# Design review: a nanobody against a Sarcina SH3 domain-containing protein

The starting design was a 115-residue nanobody (VHH) that lay against strands and loops of an SH3 domain-containing protein from an unclassified Sarcina, using its framework as well as its CDR loops.

Target sequence: MSEFENNENIINDEELDEVAGGRGSSHHWKTVTCHVQRGYLALRSAPAYKRENELDQIYNGHQFKIRPDKRSGAYVWSKYHGIEGWTNSNYSR

Starting design: QVQLQESGGGLVQAGGSLRLSCAVSGISVSTSNMYWYRQAPGKQRELVAIILRNGRIRYADSAKGRFTISRDNTKNTVYLQMDNLKPEDTAVYYCNAALGIDDYWGQGTQVTVSS

Computed backbone of the complex, before any changes:
Amino acid sequence: MSEFENNENIINDEELDEVAGGRGSSHHWKTVTCHVQRGYLALRSAPAYKRENELDQIYNGHQFKIRPDKRSGAYVWSKYHGIEGWTNSNYSR
Amino acid sequence: QVQLQESGGGLVQAGGSLRLSCAVSGISVSTSNMYWYRQAPGKQRELVAIILRNGRIRYADSAKGRFTISRDNTKNTVYLQMDNLKPEDTAVYYCNAALGIDDYWGQGTQVTVSS
């Protein structure tokens, strides 16, 4: 049997891990779609609406990942294109 | 199927220039939002530039005034012209094509800027 089958941290394995103590919420990445009528949904370095904290721009109809169990106000911990940060959850579903 | 191939990276002195290319097959660059990202060792990947399918362009603050994204629909290629390079620009540079729910990546090209 080959022992070289997997030495990388595969994203899918991490997305399947359960949060300790949390059965009613997901600690895994959940896929959501950006829904904005105009402009973009900012991926932010802090859970606050500030131009200087924008890390990326997610356009309408594009998918990204969220941690539904990691929130600050309306903001949810998100990952888009390998960048982690906060997005306003009112603009994704 | 869909392939993105970056090229044009290399070793360059601070203050120098490089032109990166992202050759695309299997989809049209004119129907996708095209992104450049970079990732330095031990750091999170970061946005560099976007050219939207409608032609609008966005730059990260670190790239404004020094980098220029462009697109050649005839060659199905996206470019990143990088001028006045600094050691902090050292990274693997990736192109990405975002098309609705579909998401395609190149393997990256190394850019190394020595002081």
């Amino acid at each position: 049997m080959s022992e070289f089958e997997n030495n990388e941290n595969i994203i899918n394995d991490e997305e399947l891990d359960e949060v300790a103590g949390g059965r009613g919420s997901s600690h895994h990445w959940k896929t959501v779609t950006c829904h904005v009528q105009r402009g973009y949904l900012a991926l932010r370095s802090a859970p606050a609406y500030k131009r200087e904290n924008e890390l990326d721009q997610i356009y309408n109809g594009h998918q990204f990942k969220i941690r539904p169990d990691k929130r600050s106000g309306a903001y949810v911990w998100s990952k888009y294109h390998g960048i982690e940060g906060w997005t306003n959850s009112n603009y994704s579903r | 199927q869909v392939q993105l191939q970056e090229s044009g990276g290399g070793l360059v002195q601070a203050g120098g220039s490089l032109r990166l290319s992202c050759a695309v097959s299997g989809i049209s660059v004119s129907t996708s939002n095209m992104y450049w990202y970079r990732q330095a060792p031990g750091k999170q990947r970061e946005l560099v530039a976007i050219i939207l399918r409608n032609g609008r362009i966005r730059y990260a603050d670190s790239a404004k005034g020094r980098f220029t994204i462009s697109r050649d629909n005839t060659k199905n290629t996206v470019y990143l012209q990088m001028d006045n390079l600094k050691p902090e620009d050292t990274a693997v540079y990736y192109c990405n094509a975002a098309l609705g729910i579909d998401d395609y990546w190149g393997q990256g090209t190394q850019v190394t800027v020595s002081s």

Numbering is sequential along each chain and follows no antibody scheme. The binder's Tyr35, Tyr37, Asp103 and Trp105 gathered around target His81. CDR2 lay over target Gln57 and Tyr59, CDR1 reached target His62, and the framework met target Asp56, Ile83 and Glu84. All structures and binding changes here were predicted by computation, not observed in experiments.

## Mutant 1: position 35

This mutant had leucine in place of Tyr35, a CDR1 residue that hydrogen-bonded to the target's Gln57 backbone and Tyr80 and rested against its His81. The predicted effect was to reduce binding relative to the starting design, which remained the reference (the best design so far). No reliable pose emerged, but leucine could not have supplied the hydroxyl's hydrogen bonds.

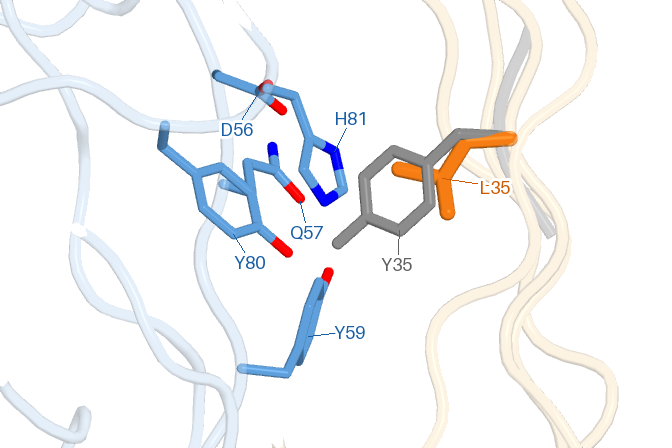
Leucine (orange) in place of Tyr35 (gray), overlaid on the reference pose, with target Asp56, Gln57, Tyr59, Tyr80 and His81 (blue). These views use one predicted model apiece and draw its polar contacts as dashes; the text counts only contacts that most of the models share.

## Mutant 2: position 35

Aspartate went in place of Tyr35, opposite target Gln57, Tyr80 and His81. It yielded a binder expected to grip far less firmly than the reference. Its placement was uncertain; a short, charged side chain probably suited the ring's space poorly.

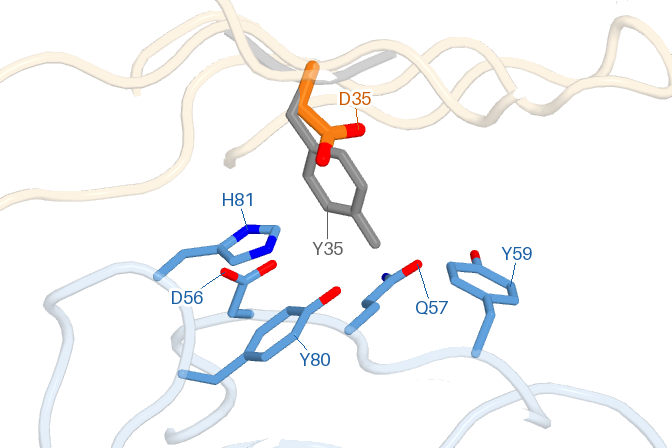
Aspartate in place of Tyr35, overlaid on the reference pose near target Gln57, Tyr80 and His81.

## Mutant 3: position 33

Serine stood in place of Asn33, which hydrogen-bonded from CDR1 to target His62. With serine present, predicted binding fell sharply. The complex could not be modelled confidently, though serine may have been too short to reach the histidine.

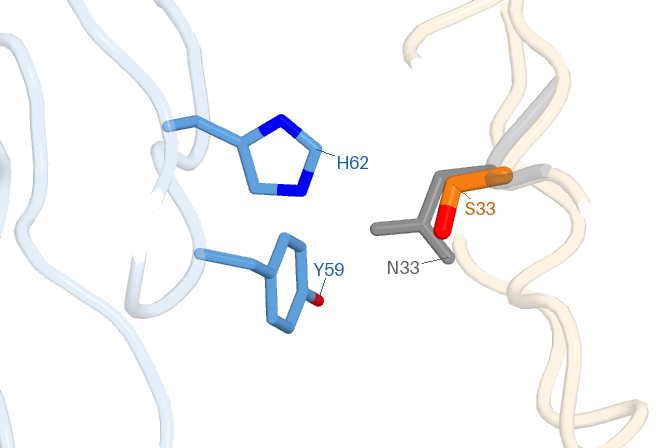
Serine in place of Asn33, overlaid on the reference pose beside target Tyr59 and His62.

## Mutant 4: positions 52 and 58

CDR2 received asparagine in place of Leu52, which touched target Tyr59, and tyrosine in place of Arg58, which touched target Gln57. Against the reference, the pair greatly lowered computed affinity. No dependable pose resulted. Losing leucine's nonpolar contact was a plausible cause, but neither substitution was tested alone.

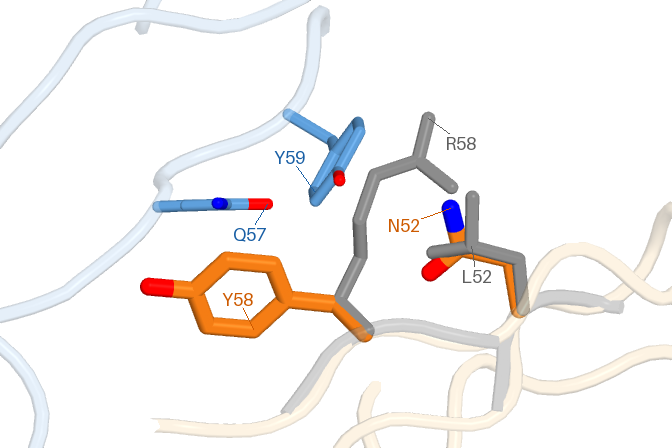
Asparagine and tyrosine in place of Leu52 and Arg58, overlaid on the reference pose near target Gln57 and Tyr59.

## Mutant 5: position 35

Glutamate was examined in place of Tyr35, the partner of target Gln57, Tyr80 and His81. Modelled binding was greatly diminished, and the pose was unresolved. Although longer than aspartate, glutamate probably shared its drawback of burying a charge where a ring had been.

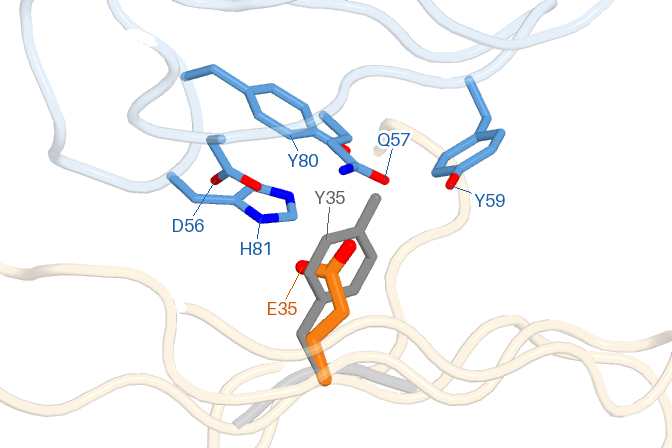
Glutamate in place of Tyr35, overlaid on the reference pose near target Gln57, Tyr80 and His81.

## Mutant 6: positions 52 and 101

Proline in place of Leu52 accompanied leucine in place of Ile101 in CDR3; the old residues contacted target Tyr59 and Gln63, respectively. Their predicted effect was to reduce binding severely. No trustworthy pose was found. Proline might have distorted CDR2, although its contribution could not be separated from leucine's.

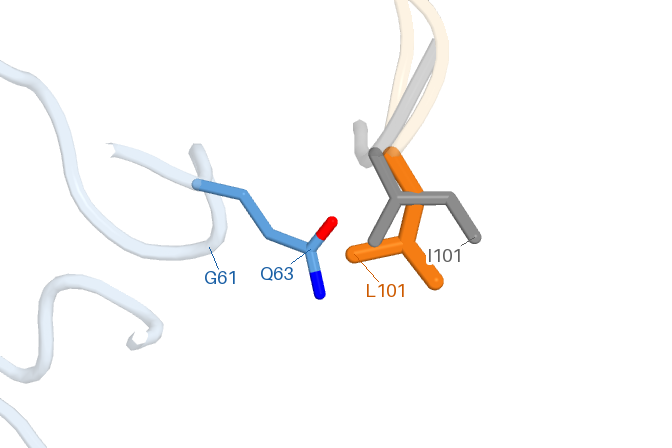
Leucine in place of Ile101, overlaid on the reference pose beside target Gly61 and Gln63.

## Mutant 7: positions 35 and 101

This mutant had proline in place of Tyr35, which engaged target Gln57, Tyr80 and His81, and tyrosine in place of Ile101, which met target Gln63. The resulting binder was expected to hold far less firmly and could not be placed reliably. Losing Tyr35 may have sufficed, given the earlier single substitutions.

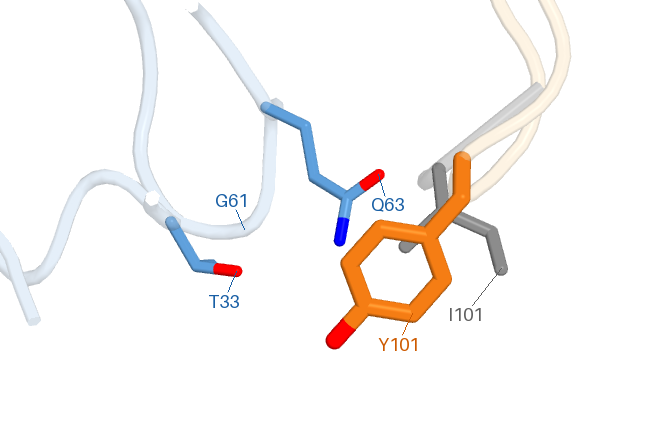
Tyrosine in place of Ile101, overlaid on the reference pose near target Thr33, Gly61 and Gln63.

## Mutant 8: positions 98 and 99

CDR3 took leucine in place of Ala98, which grazed target His62, and phenylalanine in place of Leu99, which had no consistent target contact. With both present, computed binding fell steeply. Added bulk may have crowded the loop, but the pose was too uncertain to tell.

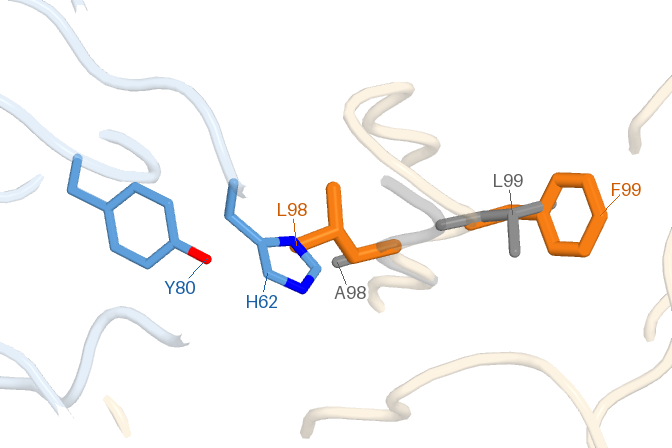
Leucine and phenylalanine in place of Ala98 and Leu99, overlaid on the reference pose near target His62 and Tyr80.

## Mutant 9: positions 96 and 100

CDR3 took leucine in place of Asn96, which brushed target His81, and serine in place of Gly100, which skimmed target Gly61, His62 and Gln63. Against the reference, the pair greatly raised predicted affinity, and both were carried forward in the new reference.

The pose shifted: Leu96 rested against target His81, and the backbone of Ser100 hydrogen-bonded to that of target Gln63. Binder Leu99 gained a backbone hydrogen bond to target His62, and binder Asp103 settled against target His81. Closer packing around the histidine ring and backbone pairing along the loop could both have helped; neither substitution could be credited alone.

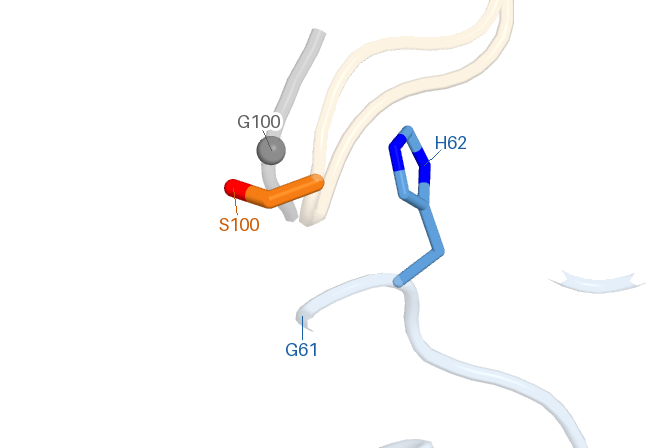
Serine in place of Gly100, with target Gly61 and His62.

## Mutant 10: position 103

Threonine was examined in place of Asp103, which hydrogen-bonded to target His81 and lay against it. Predicted binding was greatly diminished relative to the new reference. No clear pose emerged; threonine was probably a poorer partner for histidine than the carboxylate.

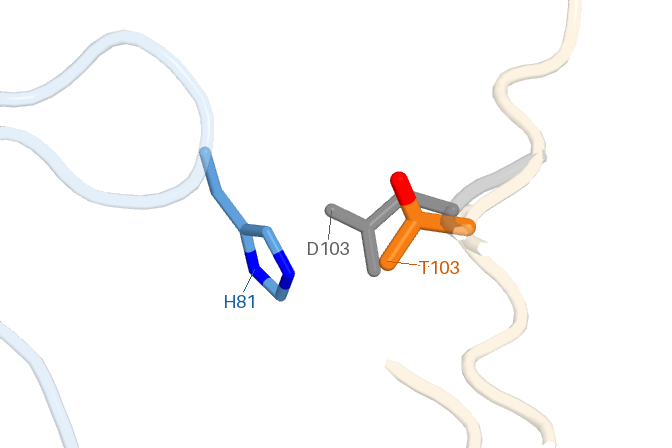
Threonine in place of Asp103, overlaid on the reference pose beside target His81.

## Mutant 11: position 98

Valine went in place of Ala98, which lightly touched target His62, Tyr80 and His81. Its computed effect was to reduce binding heavily. Valine contacted target His81, but the pose shifted, framework contacts rearranged, and binder Tyr35 lost its hydrogen bonds to target Gln57 and Tyr80. Together with mutant 8, this suggested room for only a small side chain.

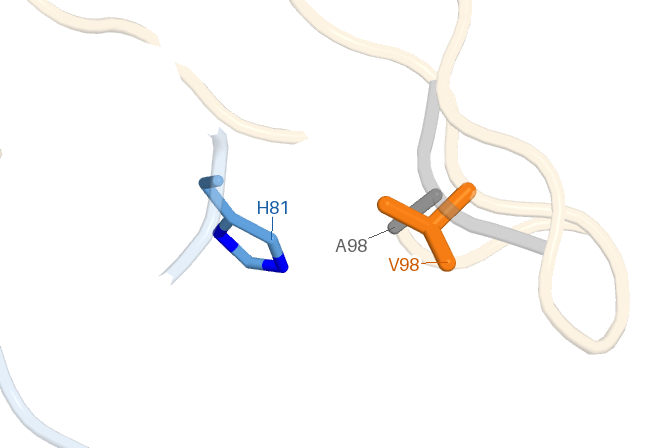
Valine in place of Ala98 beside target His81, with the reference overlaid on the new pose.

## Mutant 12: position 35

Serine stood in place of Tyr35, which bridged target Gln57, Tyr80 and His81. This yielded a binder predicted to grip far less firmly. It adopted a different pose in which serine made no lasting target contact, suggesting that tyrosine had helped set the orientation.

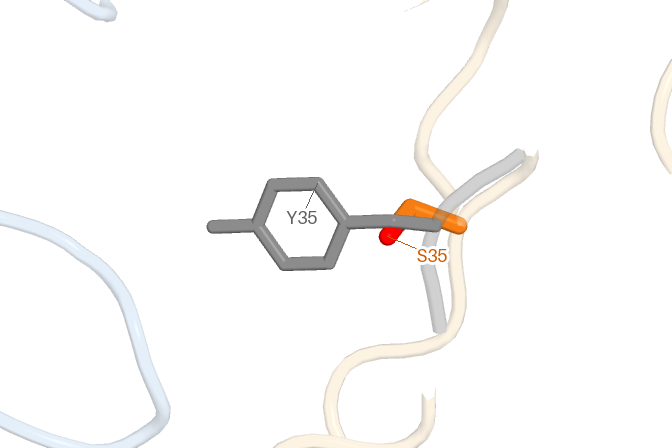
Serine in place of Tyr35, with the reference overlaid on the new pose and no target residue close enough to draw.

## Mutant 13: positions 35 and 99

Histidine in place of Tyr35, the contact for target Gln57, Tyr80 and His81, came with threonine in place of Leu99, which made a backbone hydrogen bond to target His62. With both present, modelled binding fell sharply. In a different pose, His35 touched target Gly82 and Thr99 paired backbones with target His81. Histidine probably lacked tyrosine's reach, though threonine may also have contributed.

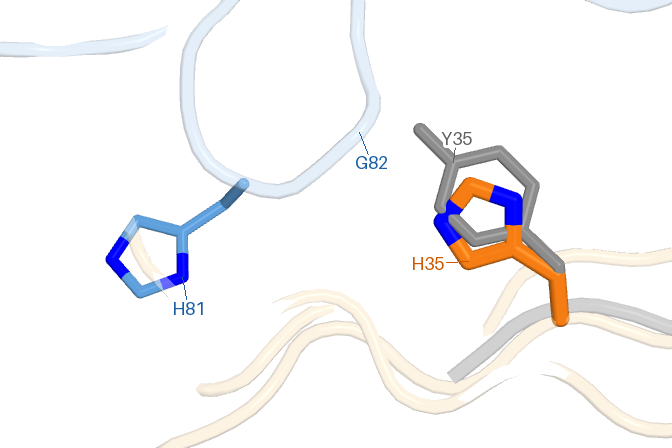
Histidine in place of Tyr35 near target His81 and Gly82, with the reference overlaid on the new pose.

## Mutant 14: position 100

Histidine went in place of Ser100, whose backbone paired with that of target Gln63. Against the reference, it lowered expected affinity. The pose shifted, and the residue made a backbone hydrogen bond to target His62 instead. The larger side chain may have disturbed the loop's alignment.

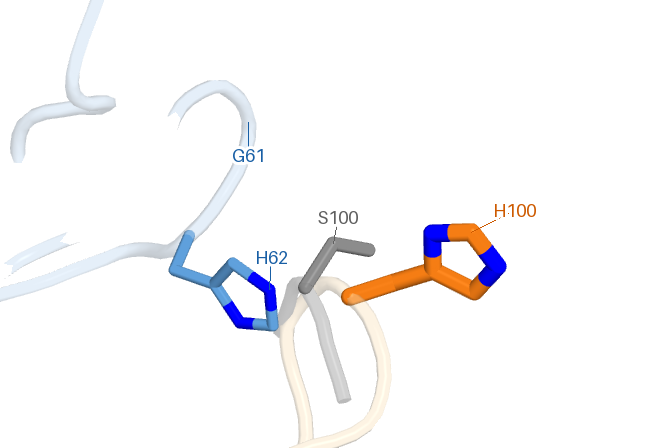
Histidine in place of Ser100 near target Gly61 and His62, with the reference overlaid on the new pose.

## Mutant 15: position 35

Phenylalanine was examined in place of Tyr35, whose hydroxyl could bond to target Gln57 and Tyr80. Predicted binding was diminished. The binder sat differently, with the ring against target Gly82 and Ile83, implying that the hydroxyl helped fix the pose. As with leucine, hydrophobic bulk seemed to limit the loss.

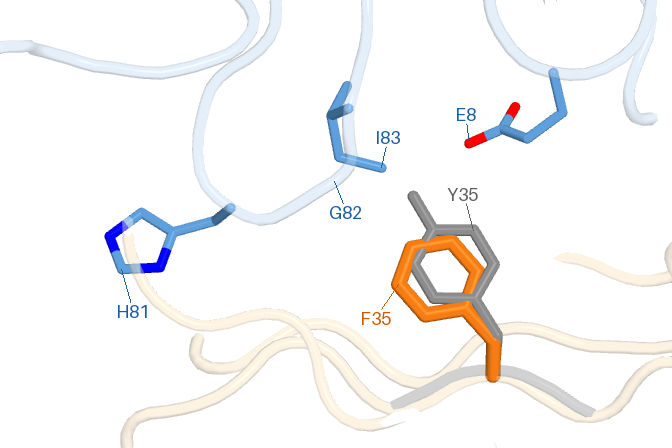
Phenylalanine in place of Tyr35 near target Glu8, His81, Gly82 and Ile83, with the reference overlaid on the new pose.

## Mutant 16: position 50

Valine stood in place of Ile50, a CDR2 residue lying against target Gln57. Its predicted effect was to reduce binding greatly. Trimming the side chain may have loosened packing, but without a reliable pose the size of the loss went unexplained.

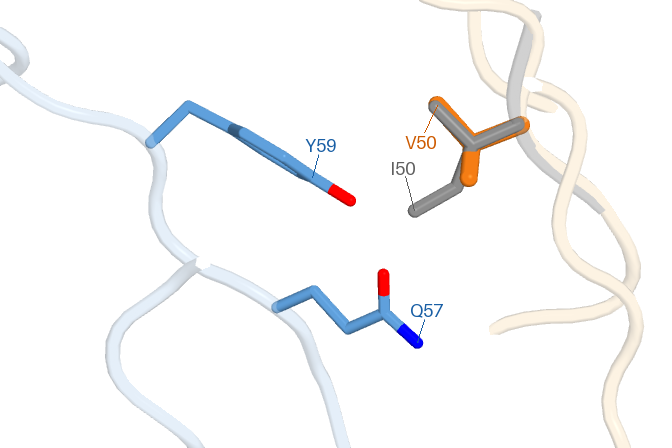
Valine in place of Ile50, overlaid on the reference pose near target Gln57 and Tyr59.

## Mutant 17: position 35

Glutamine went in place of Tyr35, facing target Gln57, Tyr80 and His81. It yielded a binder computed to hold far less firmly. The pose was different, and glutamine found no stable target partner. A flexible polar group apparently could not stand in for a hydroxyl on a rigid ring.

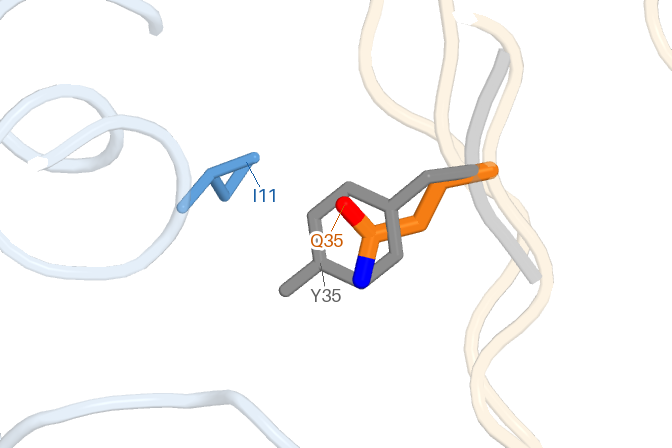
Glutamine in place of Tyr35 near target Ile11, with the reference overlaid on the new pose.

## Mutant 18: position 33

Glutamate stood in place of Asn33, which in the current reference only grazed target Tyr59 and His62. With glutamate present, predicted binding rose, and this mutant became the reference.

Glu33 hydrogen-bonded to target His62 and lay against it. As the pose shifted, binder Gln44 and Glu46 met target Leu55, and binder Arg45 took over from Gln44 at target Ile83. Binder Tyr35 lost its bond to target Gln57, and binder Tyr37 its packing against target His81. A longer reach to His62 probably outweighed those losses, consistent with the poor result for serine.

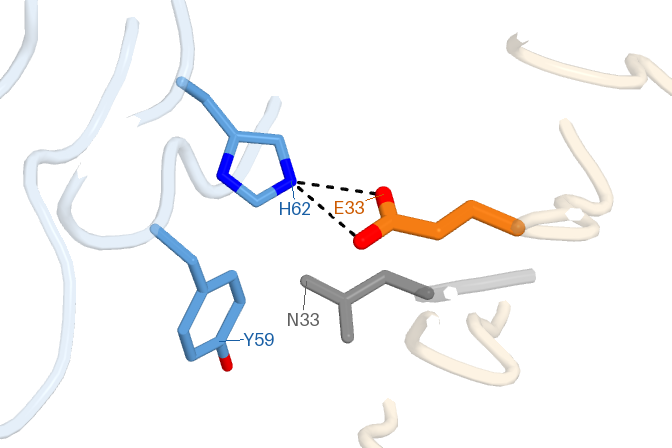
Glutamate in place of Asn33, with target Tyr59 and His62.

## The final design and what the predictions favored

Mutant 18 was the best design overall, with glutamate in place of Asn33, leucine in place of Asn96 and serine in place of Gly100. It was predicted to bind far better than the start, through a confidently modelled interface.

Final design: QVQLQESGGGLVQAGGSLRLSCAVSGISVSTSEMYWYRQAPGKQRELVAIILRNGRIRYADSAKGRFTISRDNTKNTVYLQMDNLKPEDTAVYYCLAALSIDDYWGQGTQVTVSS

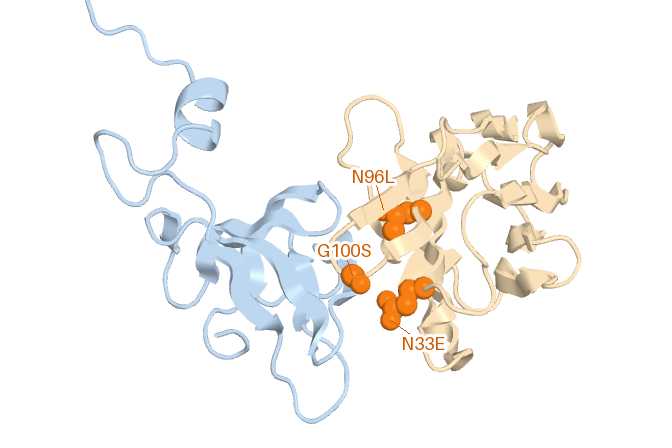
The whole final complex, with the target pale blue, the binder pale orange and the side chains that differ from the start as orange spheres.

The predictions favored surrounding target His81 with aromatic and nonpolar side chains (binder Tyr35, Leu96 and Trp105), supported by a hydrogen bond from Tyr37 and contact from Asp103. At target His62 they favored a long hydrogen-bond acceptor at binder position 33, with small residues nearby at 98 and 100.

In the final model, binder Ile50, Leu52 and Arg58 covered target Tyr59. The framework lay along target Leu55 to Gln57, Ile83 and Glu84, and binder Asp61 formed a salt bridge with target Arg51. These framework positions, including Tyr37 and Trp105, were never varied, so their preferences remained untested.

The predictions argued most consistently against replacing binder Tyr35, where both ring and hydroxyl appeared to matter. They also disfavored shortening the side chains at binder positions 33 and 50, adding bulk at 98, placing histidine at 100, and exchanging Asp103 for threonine.